# Designing a helical minibinder against elongation factor P

The site on elongation factor P from Buchnera aphidicola posed a problem of mixed chemistry. Its strands and adjoining loops presented leucine, methionine and aromatic side chains among glutamines, glutamates and lysine. A helical binder of 66 residues had to cover the nonpolar groups while leaving the polar ones with either water or a hydrogen-bonding partner. None of these binders was made or assayed, and all structures and outcomes were computed predictions.

Target sequence: MITKNSNNLKKGTKILINSEPYIIESSEFVKPGKGQAFIRMKLKNLISEKLLDKTCKSTDTFHIAEVITTSALYLYKDVDNYFFMEKKSFEQFSLKKNVLKKHQKWLIEQNEYLVNIWNNKIISIVPNNFIISKIIKINNNIKGNSVTSSTNLAILSTGAVIKIPLFIKIGELIKVDTRSGEYVCRVKSI

Starting binder: MKELKKEIEELKRQLKAQWKRFKRLMSSGGHDSEEIRERFIRELIKLAKKLQKAQKELRKEKKKSQ

A model of the two together, with the target as the first chain:
Amino acid sequence: MITKNSNNLKKGTKILINSEPYIIESSEFVKPGKGQAFIRMKLKNLISEKLLDKTCKSTDTFHIAEVITTSALYLYKDVDNYFFMEKKSFEQFSLKKNVLKKHQKWLIEQNEYLVNIWNNKIISIVPNNFIISKIIKINNNIKGNSVTSSTNLAILSTGAVIKIPLFIKIGELIKVDTRSGEYVCRVKSI
Amino acid sequence: MKELKKEIEELKRQLKAQWKRFKRLMSSGGHDSEEIRERFIRELIKLAKKLQKAQKELRKEKKKSQ
């Protein structure tokens, strides 16, 4: 078990809190005019993706979470499972739809993804920042919330639902930012 | 067991080769038919399934020989 002082923890470090792995999203050293200096951290649970704000003394210590990040190829899916192959070892694994949570809507077959392994289990997948996907359905303008809507709702071939400009039609390829869930631009071909 | 290990290494080689061909196909920017792309994908998956089966069988044989 490796431990580190909170002073030596930076963004991207993975630590254990209540026996669960968290990644540090930000760390701020605070020295008030009166009182003891402390550290304010924003963390994300690598399993549940819930956010946590934590304040601690600069001398507090934390166990390092032994998370291994590796690359895997998304092969195919069936009703409830998504199947992957780790690139270096060629070991295959499956993840249930519920484990993938909101990320399943961004997965494209035969693409590579970073996966996080903790305690010999895959606990999360890192989606690409951008995807290119085809629109398979467009819903009508939203009523009741505005006089004139400037966007439609579209369903992508991946299952994601996003807002698109009115000029976009069914069957078009579009680029989407998976971090924001927002339309970026049209794409003629992959 | 020795033959099974050889099969696994050959399947890994085939998967690497097929994956490289698929990446070249997708990066050509060319006008490829959807059928050709899907055929490459089906072959890739077929090889991956064969590899998984062989790897599982090897693990079973190692347990029996203990």

Each variant was built from and compared with the parent sequence, meaning the best design up to that point.

## 1. p.Ile41Val, p.Lys49His and p.Gln52Ile

The helix 2 mutations p.Ile41Val, p.Lys49His and p.Gln52Ile gave a variant that ranked far worse than the starting design. In that design, binder Ile41 had rested against target Gln110, Lys49 against target Tyr76, and Gln52 against target Gln92, all on strands.

The variant could not be placed reliably on the target, so its contacts were unknown. Valine shortened a packing side chain, histidine replaced a flexible chain with a ring, and isoleucine removed an amide that had faced another amide. Any of these could have contributed.

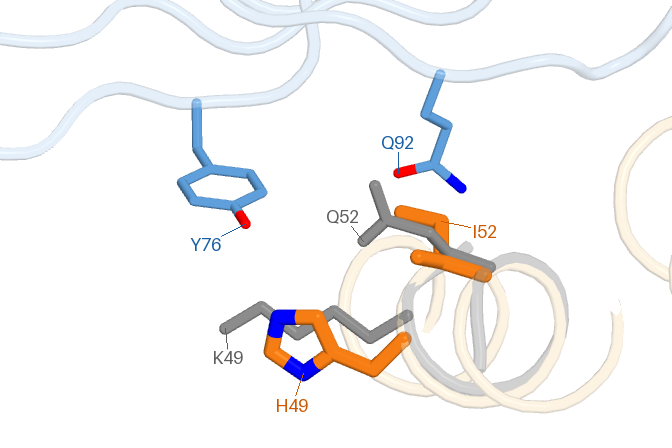
Binder mutations p.Gln52Ile and p.Lys49His are overlaid on the parent pose near target Tyr76 and Gln92, with old side chains gray, new ones orange and target residues blue. Throughout, dashed lines are the polar contacts of just the one model drawn; the text follows the consensus of the predictions, so the two can differ.

## 2. p.Phe22Met, p.Ala48Asn and p.Lys49Met

Combining p.Phe22Met, p.Ala48Asn and p.Lys49Met ranked much lower than the parent sequence. Binder Phe22, in helix 1, had lain against target Gln110. In helix 2, Ala48 had packed against target Leu75 while its backbone hydrogen-bonded to target Gln92, and Lys49 had met target Tyr76.

No dependable binding geometry emerged. The backbone hydrogen bond implied a close approach at position 48, where a larger, polar asparagine may have fitted poorly beside a leucine. The loss of the aromatic ring or the lysine charge could also have mattered.

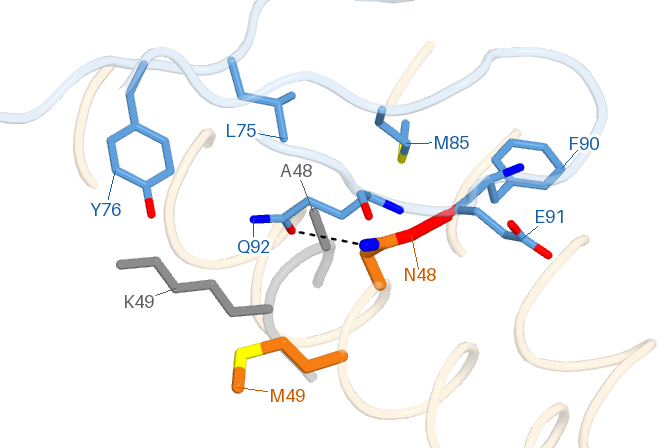
Binder mutations p.Ala48Asn and p.Lys49Met are shown with target residues including Leu75, Tyr76 and Gln92.

## 3. p.Ala48Lys and p.Gln52Met

With p.Ala48Lys and p.Gln52Met, the design ranked far worse. These binder positions lay a turn apart on helix 2, and both had contacted target Gln92. The prediction left the variant's placement uncertain.

Lysine brought a long, charged chain to the spot where a methyl group had met target Leu75, which could have caused crowding or buried a charge. Methionine kept roughly the length of glutamine but gave up its amide.

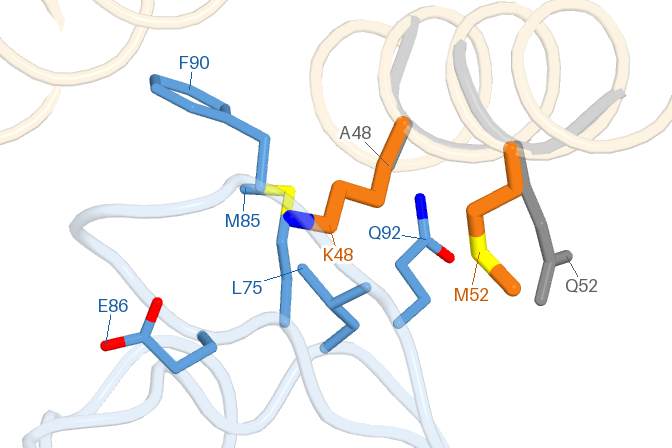
Binder mutations p.Ala48Lys and p.Gln52Met are superimposed on the parent pose beside target Leu75, Met85, Glu86, Phe90 and Gln92.

## 4. p.Ile41Val, p.Ala48Leu and p.Arg59Gln

The variant carrying p.Ile41Val, p.Ala48Leu and p.Arg59Gln ranked far lower and had no credible docked arrangement. Valine trimmed the binder side chain facing target Gln110, while glutamine removed the charge through which binder Arg59 had formed a salt bridge with target Glu91.

Leucine at position 48 was chemically compatible with target Leu75, yet this variant fared badly, like those with asparagine or lysine there. That suggested a limit on size, although each replacement of Ala48 came with other mutations.

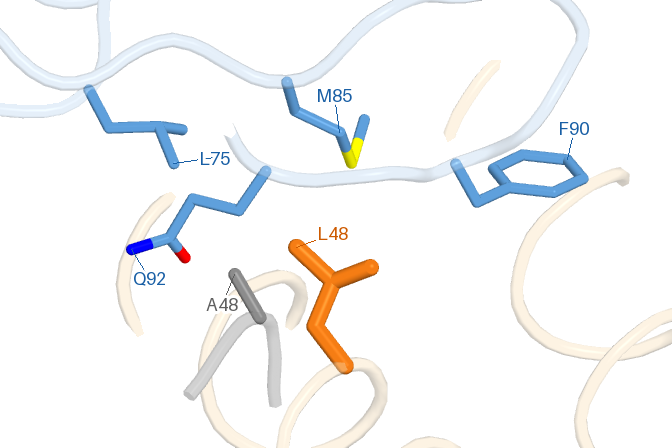
Binder mutation p.Ala48Leu is shown among target Leu75, Met85, Phe90 and Gln92.

## 5. p.Leu44Lys, p.Leu51Gly and p.Gln55Leu

Together, p.Leu44Lys, p.Leu51Gly and p.Gln55Leu ranked much worse than the parent sequence. Along helix 2, binder Leu44 had only grazed target Gln110, whereas Leu51 had packed against target Phe90 and Gln55 had hydrogen-bonded to that residue's backbone.

The modelled complex was too uncertain to supply new contacts. Glycine removed a nonpolar side chain and tends to destabilize helices, and a leucine side chain could not reproduce the hydrogen bond. Both were plausible costs, as was the new charge at position 44.

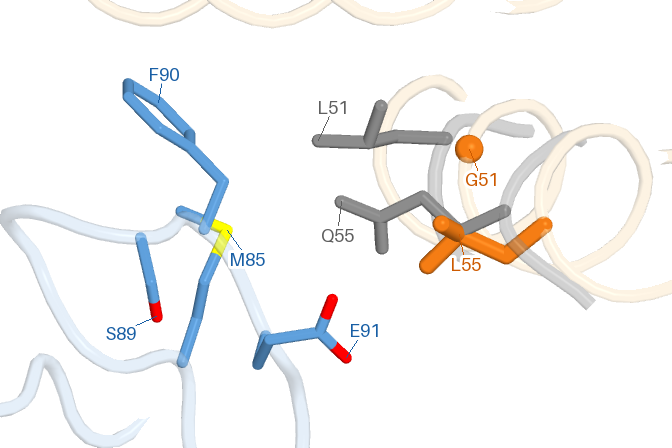
Binder mutations p.Gln55Leu and p.Leu51Gly are overlaid on the parent pose near target Met85, Ser89, Phe90 and Glu91.

## 6. p.Lys12Tyr, p.Trp19Val and p.Phe22Asn

Changing helix 1 by p.Lys12Tyr, p.Trp19Val and p.Phe22Asn left the ranking about the same, so the starting design remained the parent. Binder Tyr12 packed against target Phe90 as lysine had. Val19 kept the tryptophan's contact with target Leu73 but no longer reached target Gln110, while Asn22 retained packing against Gln110 and added a hydrogen bond to it.

The binder also shifted. Its Met26 met target Gln110, Ile41 moved from that glutamine to target Glu109, and Lys23 approached the like charge of target Lys87. Binder Ala48 and Leu51 lost their packing against target Leu75 and Phe90, respectively. The gains and losses may have cancelled.

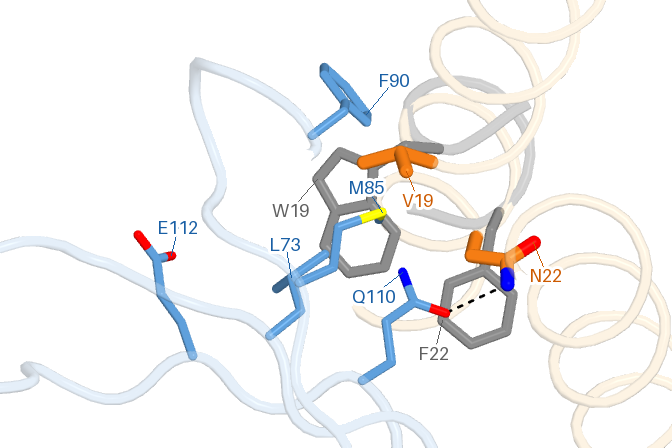
Binder mutations p.Trp19Val and p.Phe22Asn appear with target Leu73, Met85, Phe90, Gln110 and Glu112.

## 7. p.Leu51Ile and p.Gln52Phe

The pair p.Leu51Ile and p.Gln52Phe ranked far lower. Binder Leu51 and Gln52 had rested against target Phe90 and Gln92, respectively, but the variant settled into no trustworthy orientation.

Isoleucine branches closer to the backbone than leucine, which alters packing and suits a helix less well. Phenylalanine put a bulky ring opposite a polar amide. Variants with isoleucine, methionine and phenylalanine at position 52 had all fared badly, hinting that a polar side chain was preferred there, though none isolated the effect.

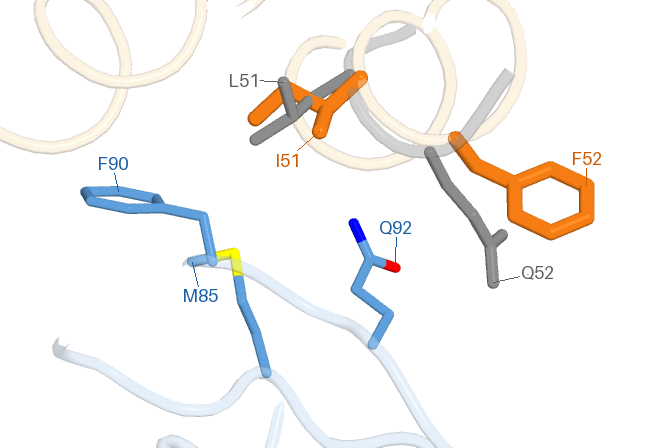
Binder mutations p.Gln52Phe and p.Leu51Ile are superimposed on the parent pose beside target Met85, Phe90 and Gln92.

## 8. p.Lys16Arg, p.Phe22His and p.Leu44Ile

The variant with p.Lys16Arg, p.Phe22His and p.Leu44Ile ranked better and became the parent sequence. In helix 1, binder Arg16 preserved the contact with target Phe90, and His22 preserved that with target Gln110. In helix 2, Ile44 packed against the same glutamine, which leucine had only brushed. Binder Ile45 also gained contact with target Leu75, while Trp19 lost its contact with target Gln110.

Arginine's flat guanidinium group can lie well against an aromatic ring, and histidine offered a more polar ring to the target amide. These features or the closer packing of helix 2 may have helped, but their contributions could not be separated.

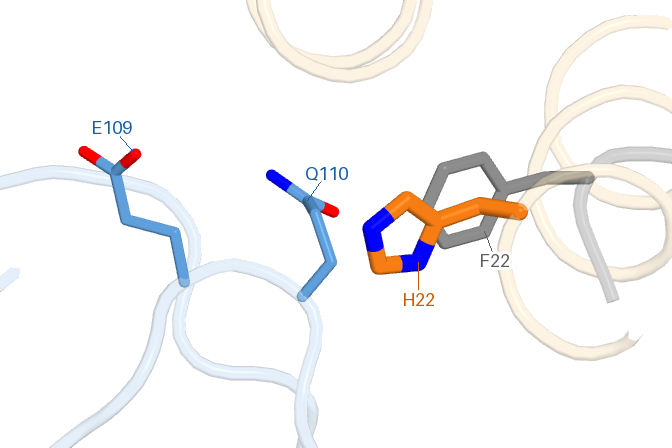
Binder mutation p.Phe22His is shown beside target Glu109 and Gln110.

## 9. p.Glu34Gln, p.Lys49Phe and p.Gln55Met

Introducing p.Glu34Gln, p.Lys49Phe and p.Gln55Met into helix 2 made the design rank worse than the new parent. Binder Glu34 had formed a salt bridge with target Lys134, whereas neutral Gln34 found no lasting partner. Phe49 packed against target Tyr76 as lysine had, and Met55 leaned on target Glu91, which glutamine had touched only lightly.

Elsewhere, binder Trp19 reached target Glu112, and His22 hydrogen-bonded to the backbone of target Gln110. However, binder Met26, Ile44 and Ile45 lost their packing against target Ile190, Gln110 and Tyr76, respectively. Those losses and the missing salt bridge may have outweighed the gains.

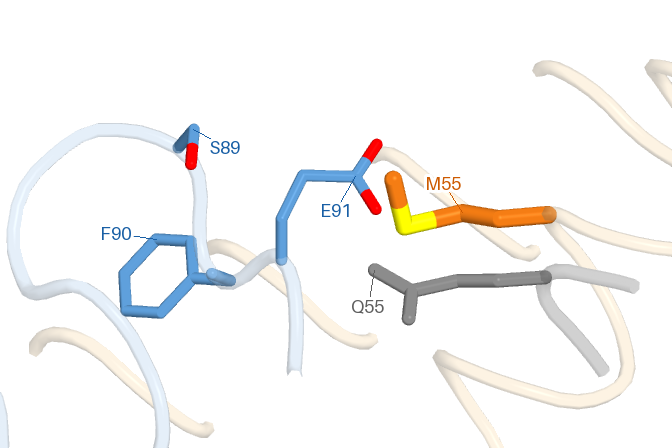
Binder mutation p.Gln55Met is shown with target Ser89, Phe90 and Glu91.

## 10. p.His31Arg, p.Glu38Asp and p.Ile41Phe

The helix 2 combination p.His31Arg, p.Glu38Asp and p.Ile41Phe ranked higher and was carried forward. Binder Ile41 had contacted target Glu109 and Gln110, while Phe41 spanned target Leu73, Leu75 and Gln110. Asp38 hydrogen-bonded to target Gln110 and Arg31 grazed target Ile190, where neither predecessor had made a persistent contact.

Binder Trp19 gained packing and a hydrogen bond with target Glu112, and His22 gained a hydrogen bond to target Gln110. Packing was lost between binder Met26, Ile44 and Ala48 and target Ile190, Gln110 and Leu75, respectively. Covering the leucines with a ring while supplying partners for nearby polar groups probably suited this mixed surface, although no single mutation could be credited.

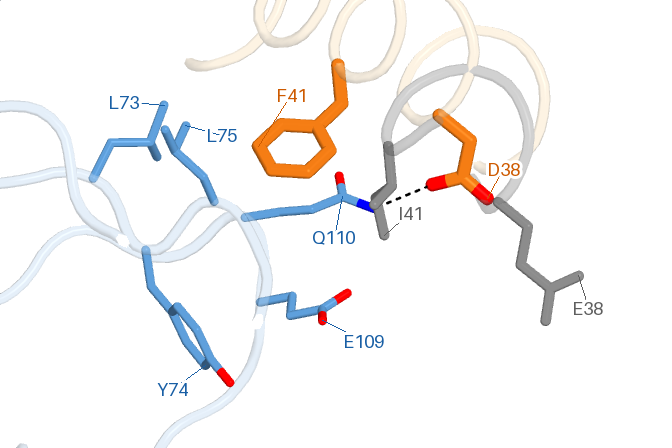
Binder mutations p.Ile41Phe and p.Glu38Asp appear with target Leu73, Tyr74, Leu75, Glu109 and Gln110.

## 11. p.Phe41Tyr and p.Ile44Tyr

With p.Phe41Tyr and p.Ile44Tyr, the variant ranked about level with the parent sequence and was not retained. Binder Tyr41 hydrogen-bonded to the backbone of target Tyr74 and Leu75 and stayed against target Gln110, but it gave up phenylalanine's packing against the leucines. Tyr44 made fuller contact with target Leu73 and Met85 than isoleucine had.

Binder Trp19 left target Met85, Lys87 and Phe90 and gained target Gln110. Binder Gln55 regained its hydrogen bond to the target Phe90 backbone, and Arg59 its salt bridge with target Glu91. Polar groups must shed water to pair up, so the new bonds may only have compensated for the lost packing.

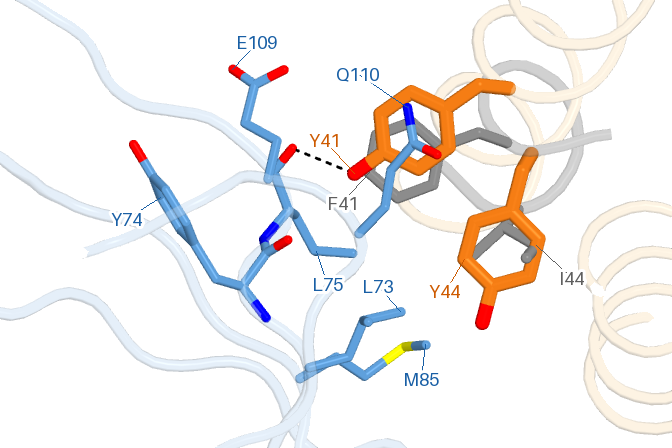
Binder mutations p.Phe41Tyr and p.Ile44Tyr are shown with target residues including Leu73, Tyr74, Leu75 and Met85.

## 12. p.Leu25Tyr and p.Ile45Leu

The mutations p.Leu25Tyr and p.Ile45Leu ranked better, and both entered the parent sequence. Position 25 in helix 1 made no sustained target contact before or after. In helix 2, binder Ile45 had touched target Leu75 and Tyr76, whereas Leu45 kept only Leu75. Binder Ala48 gained packing against target Met85.

Leucine favors helices more than isoleucine does and may have let this segment sit better. The contacts alone did not clearly explain the improvement.

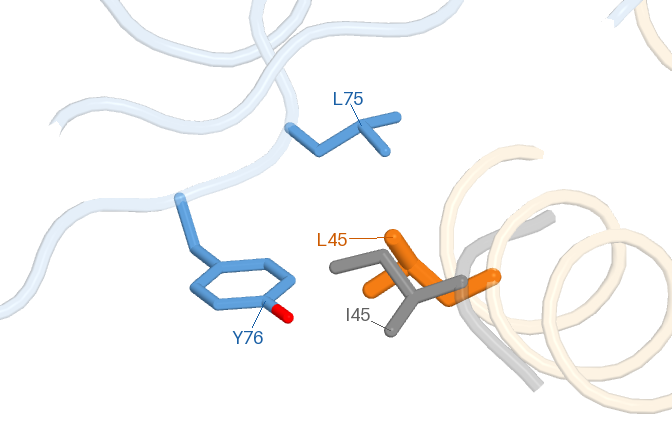
Binder mutation p.Ile45Leu is shown beside target Leu75 and Tyr76.

## 13. p.Lys49Asn, p.Lys50Ile and p.Gln55Asn

The ranking was essentially unchanged by p.Lys49Asn, p.Lys50Ile and p.Gln55Asn, and the parent was kept. Binder position 49 skimmed target Gln92 with either side chain, and position 50 had no stable partner. Gln55 had brushed target Ser89 and Glu91, while the shorter Asn55 brushed only Glu91. These helix 2 positions were peripheral in this parent, which probably explained their tolerance.

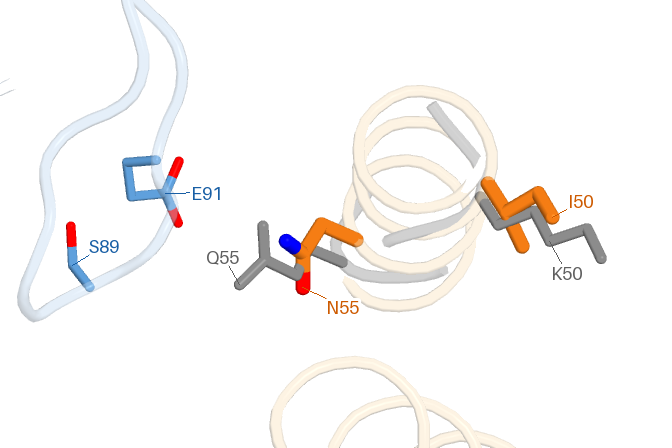
Binder mutations p.Gln55Asn and p.Lys50Ile appear with target Ser89 and Glu91.

## 14. p.Glu34Val, p.Arg37Lys and p.Lys49Asn

A variant bearing p.Glu34Val, p.Arg37Lys and p.Lys49Asn ranked on a par with the parent sequence and was set aside. Binder Glu34 no longer had a regular target partner, and valine found none. Lys37 only grazed target Gln110, to which arginine had hydrogen-bonded, and Asn49 kept a faint contact with target Gln92.

The arginine's bond therefore seemed dispensable, perhaps because binder His22 and Asp38 also engaged that glutamine.

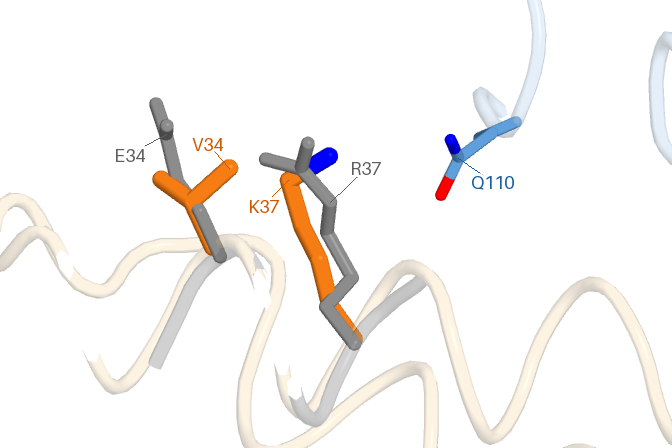
Binder mutations p.Arg37Lys and p.Glu34Val are shown with target Gln110.

## 15. p.Lys6Arg, p.Arg13Ala and p.Lys23Glu

The helix 1 mutations p.Lys6Arg, p.Arg13Ala and p.Lys23Glu ranked about the same as the parent and were not carried forward. Binder positions 6 and 13 had no consistent target contact in either design.

Binder Lys23 had sat near the like charge of target Lys87, and Glu23 turned that pairing into a salt bridge. However, it also lay close to the negative charge of target Glu112. One repulsion had apparently been traded for another, and new packing of binder Trp19 against target Glu86 brought no evident net benefit.

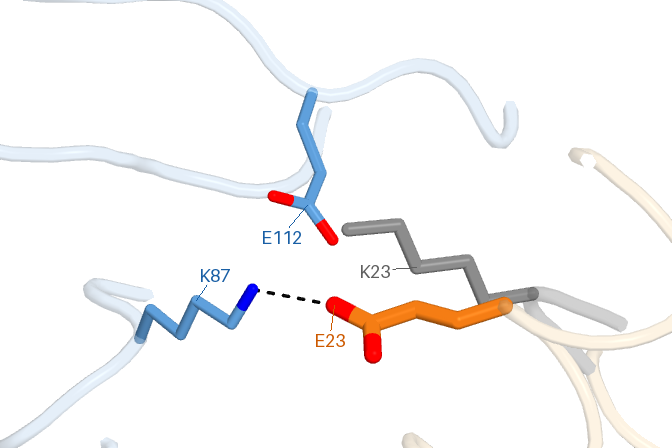
Binder mutation p.Lys23Glu is shown with target Lys87 and Glu112.

## The final design

Variant 12 was the best overall, ranking far higher than the starting design, with a confidently predicted interface. It carried p.Lys16Arg, p.Phe22His and p.Leu44Ile from variant 8, p.His31Arg, p.Glu38Asp and p.Ile41Phe from variant 10, and its own p.Leu25Tyr and p.Ile45Leu.

Final binder: MKELKKEIEELKRQLRAQWKRHKRYMSSGGRDSEEIRDRFFREILKLAKKLQKAQKELRKEKKKSQ

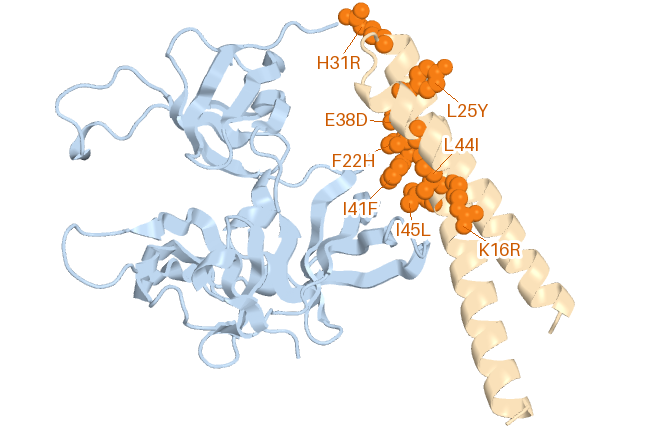
The whole final complex is shown with the target pale blue, the binder pale orange and side chains that differ from the start as orange spheres.

## What the target wanted from a binder

The predictions favored nonpolar cover over target Leu73, Leu75, Met85 and Phe90. Aromatic binder residues Trp19 and Phe41 spanned this patch, supported by aliphatic Leu15, Ile44, Leu45, Ala48 and Leu51, while the long chains of Lys12 and Arg16 lay against target Phe90. Beside the patch, they favored hydrogen-bonding side chains, with binder His22 and Asp38 engaging target Gln110 and Trp19 engaging target Glu112. Helix 1 allowed some latitude, since an early variant held its rank without Trp19.

The predictions also favored keeping a small alanine at binder position 48, leucine at 51 and a polar glutamine at 52. Every variant that altered any of them ranked far worse, although always with accompanying mutations. The changes to avoid were therefore added bulk at 48, a missing or reshaped side chain at 51, and a hydrophobic one at 52. Little was gained from new polar bonds that displaced packing or brought like charges together.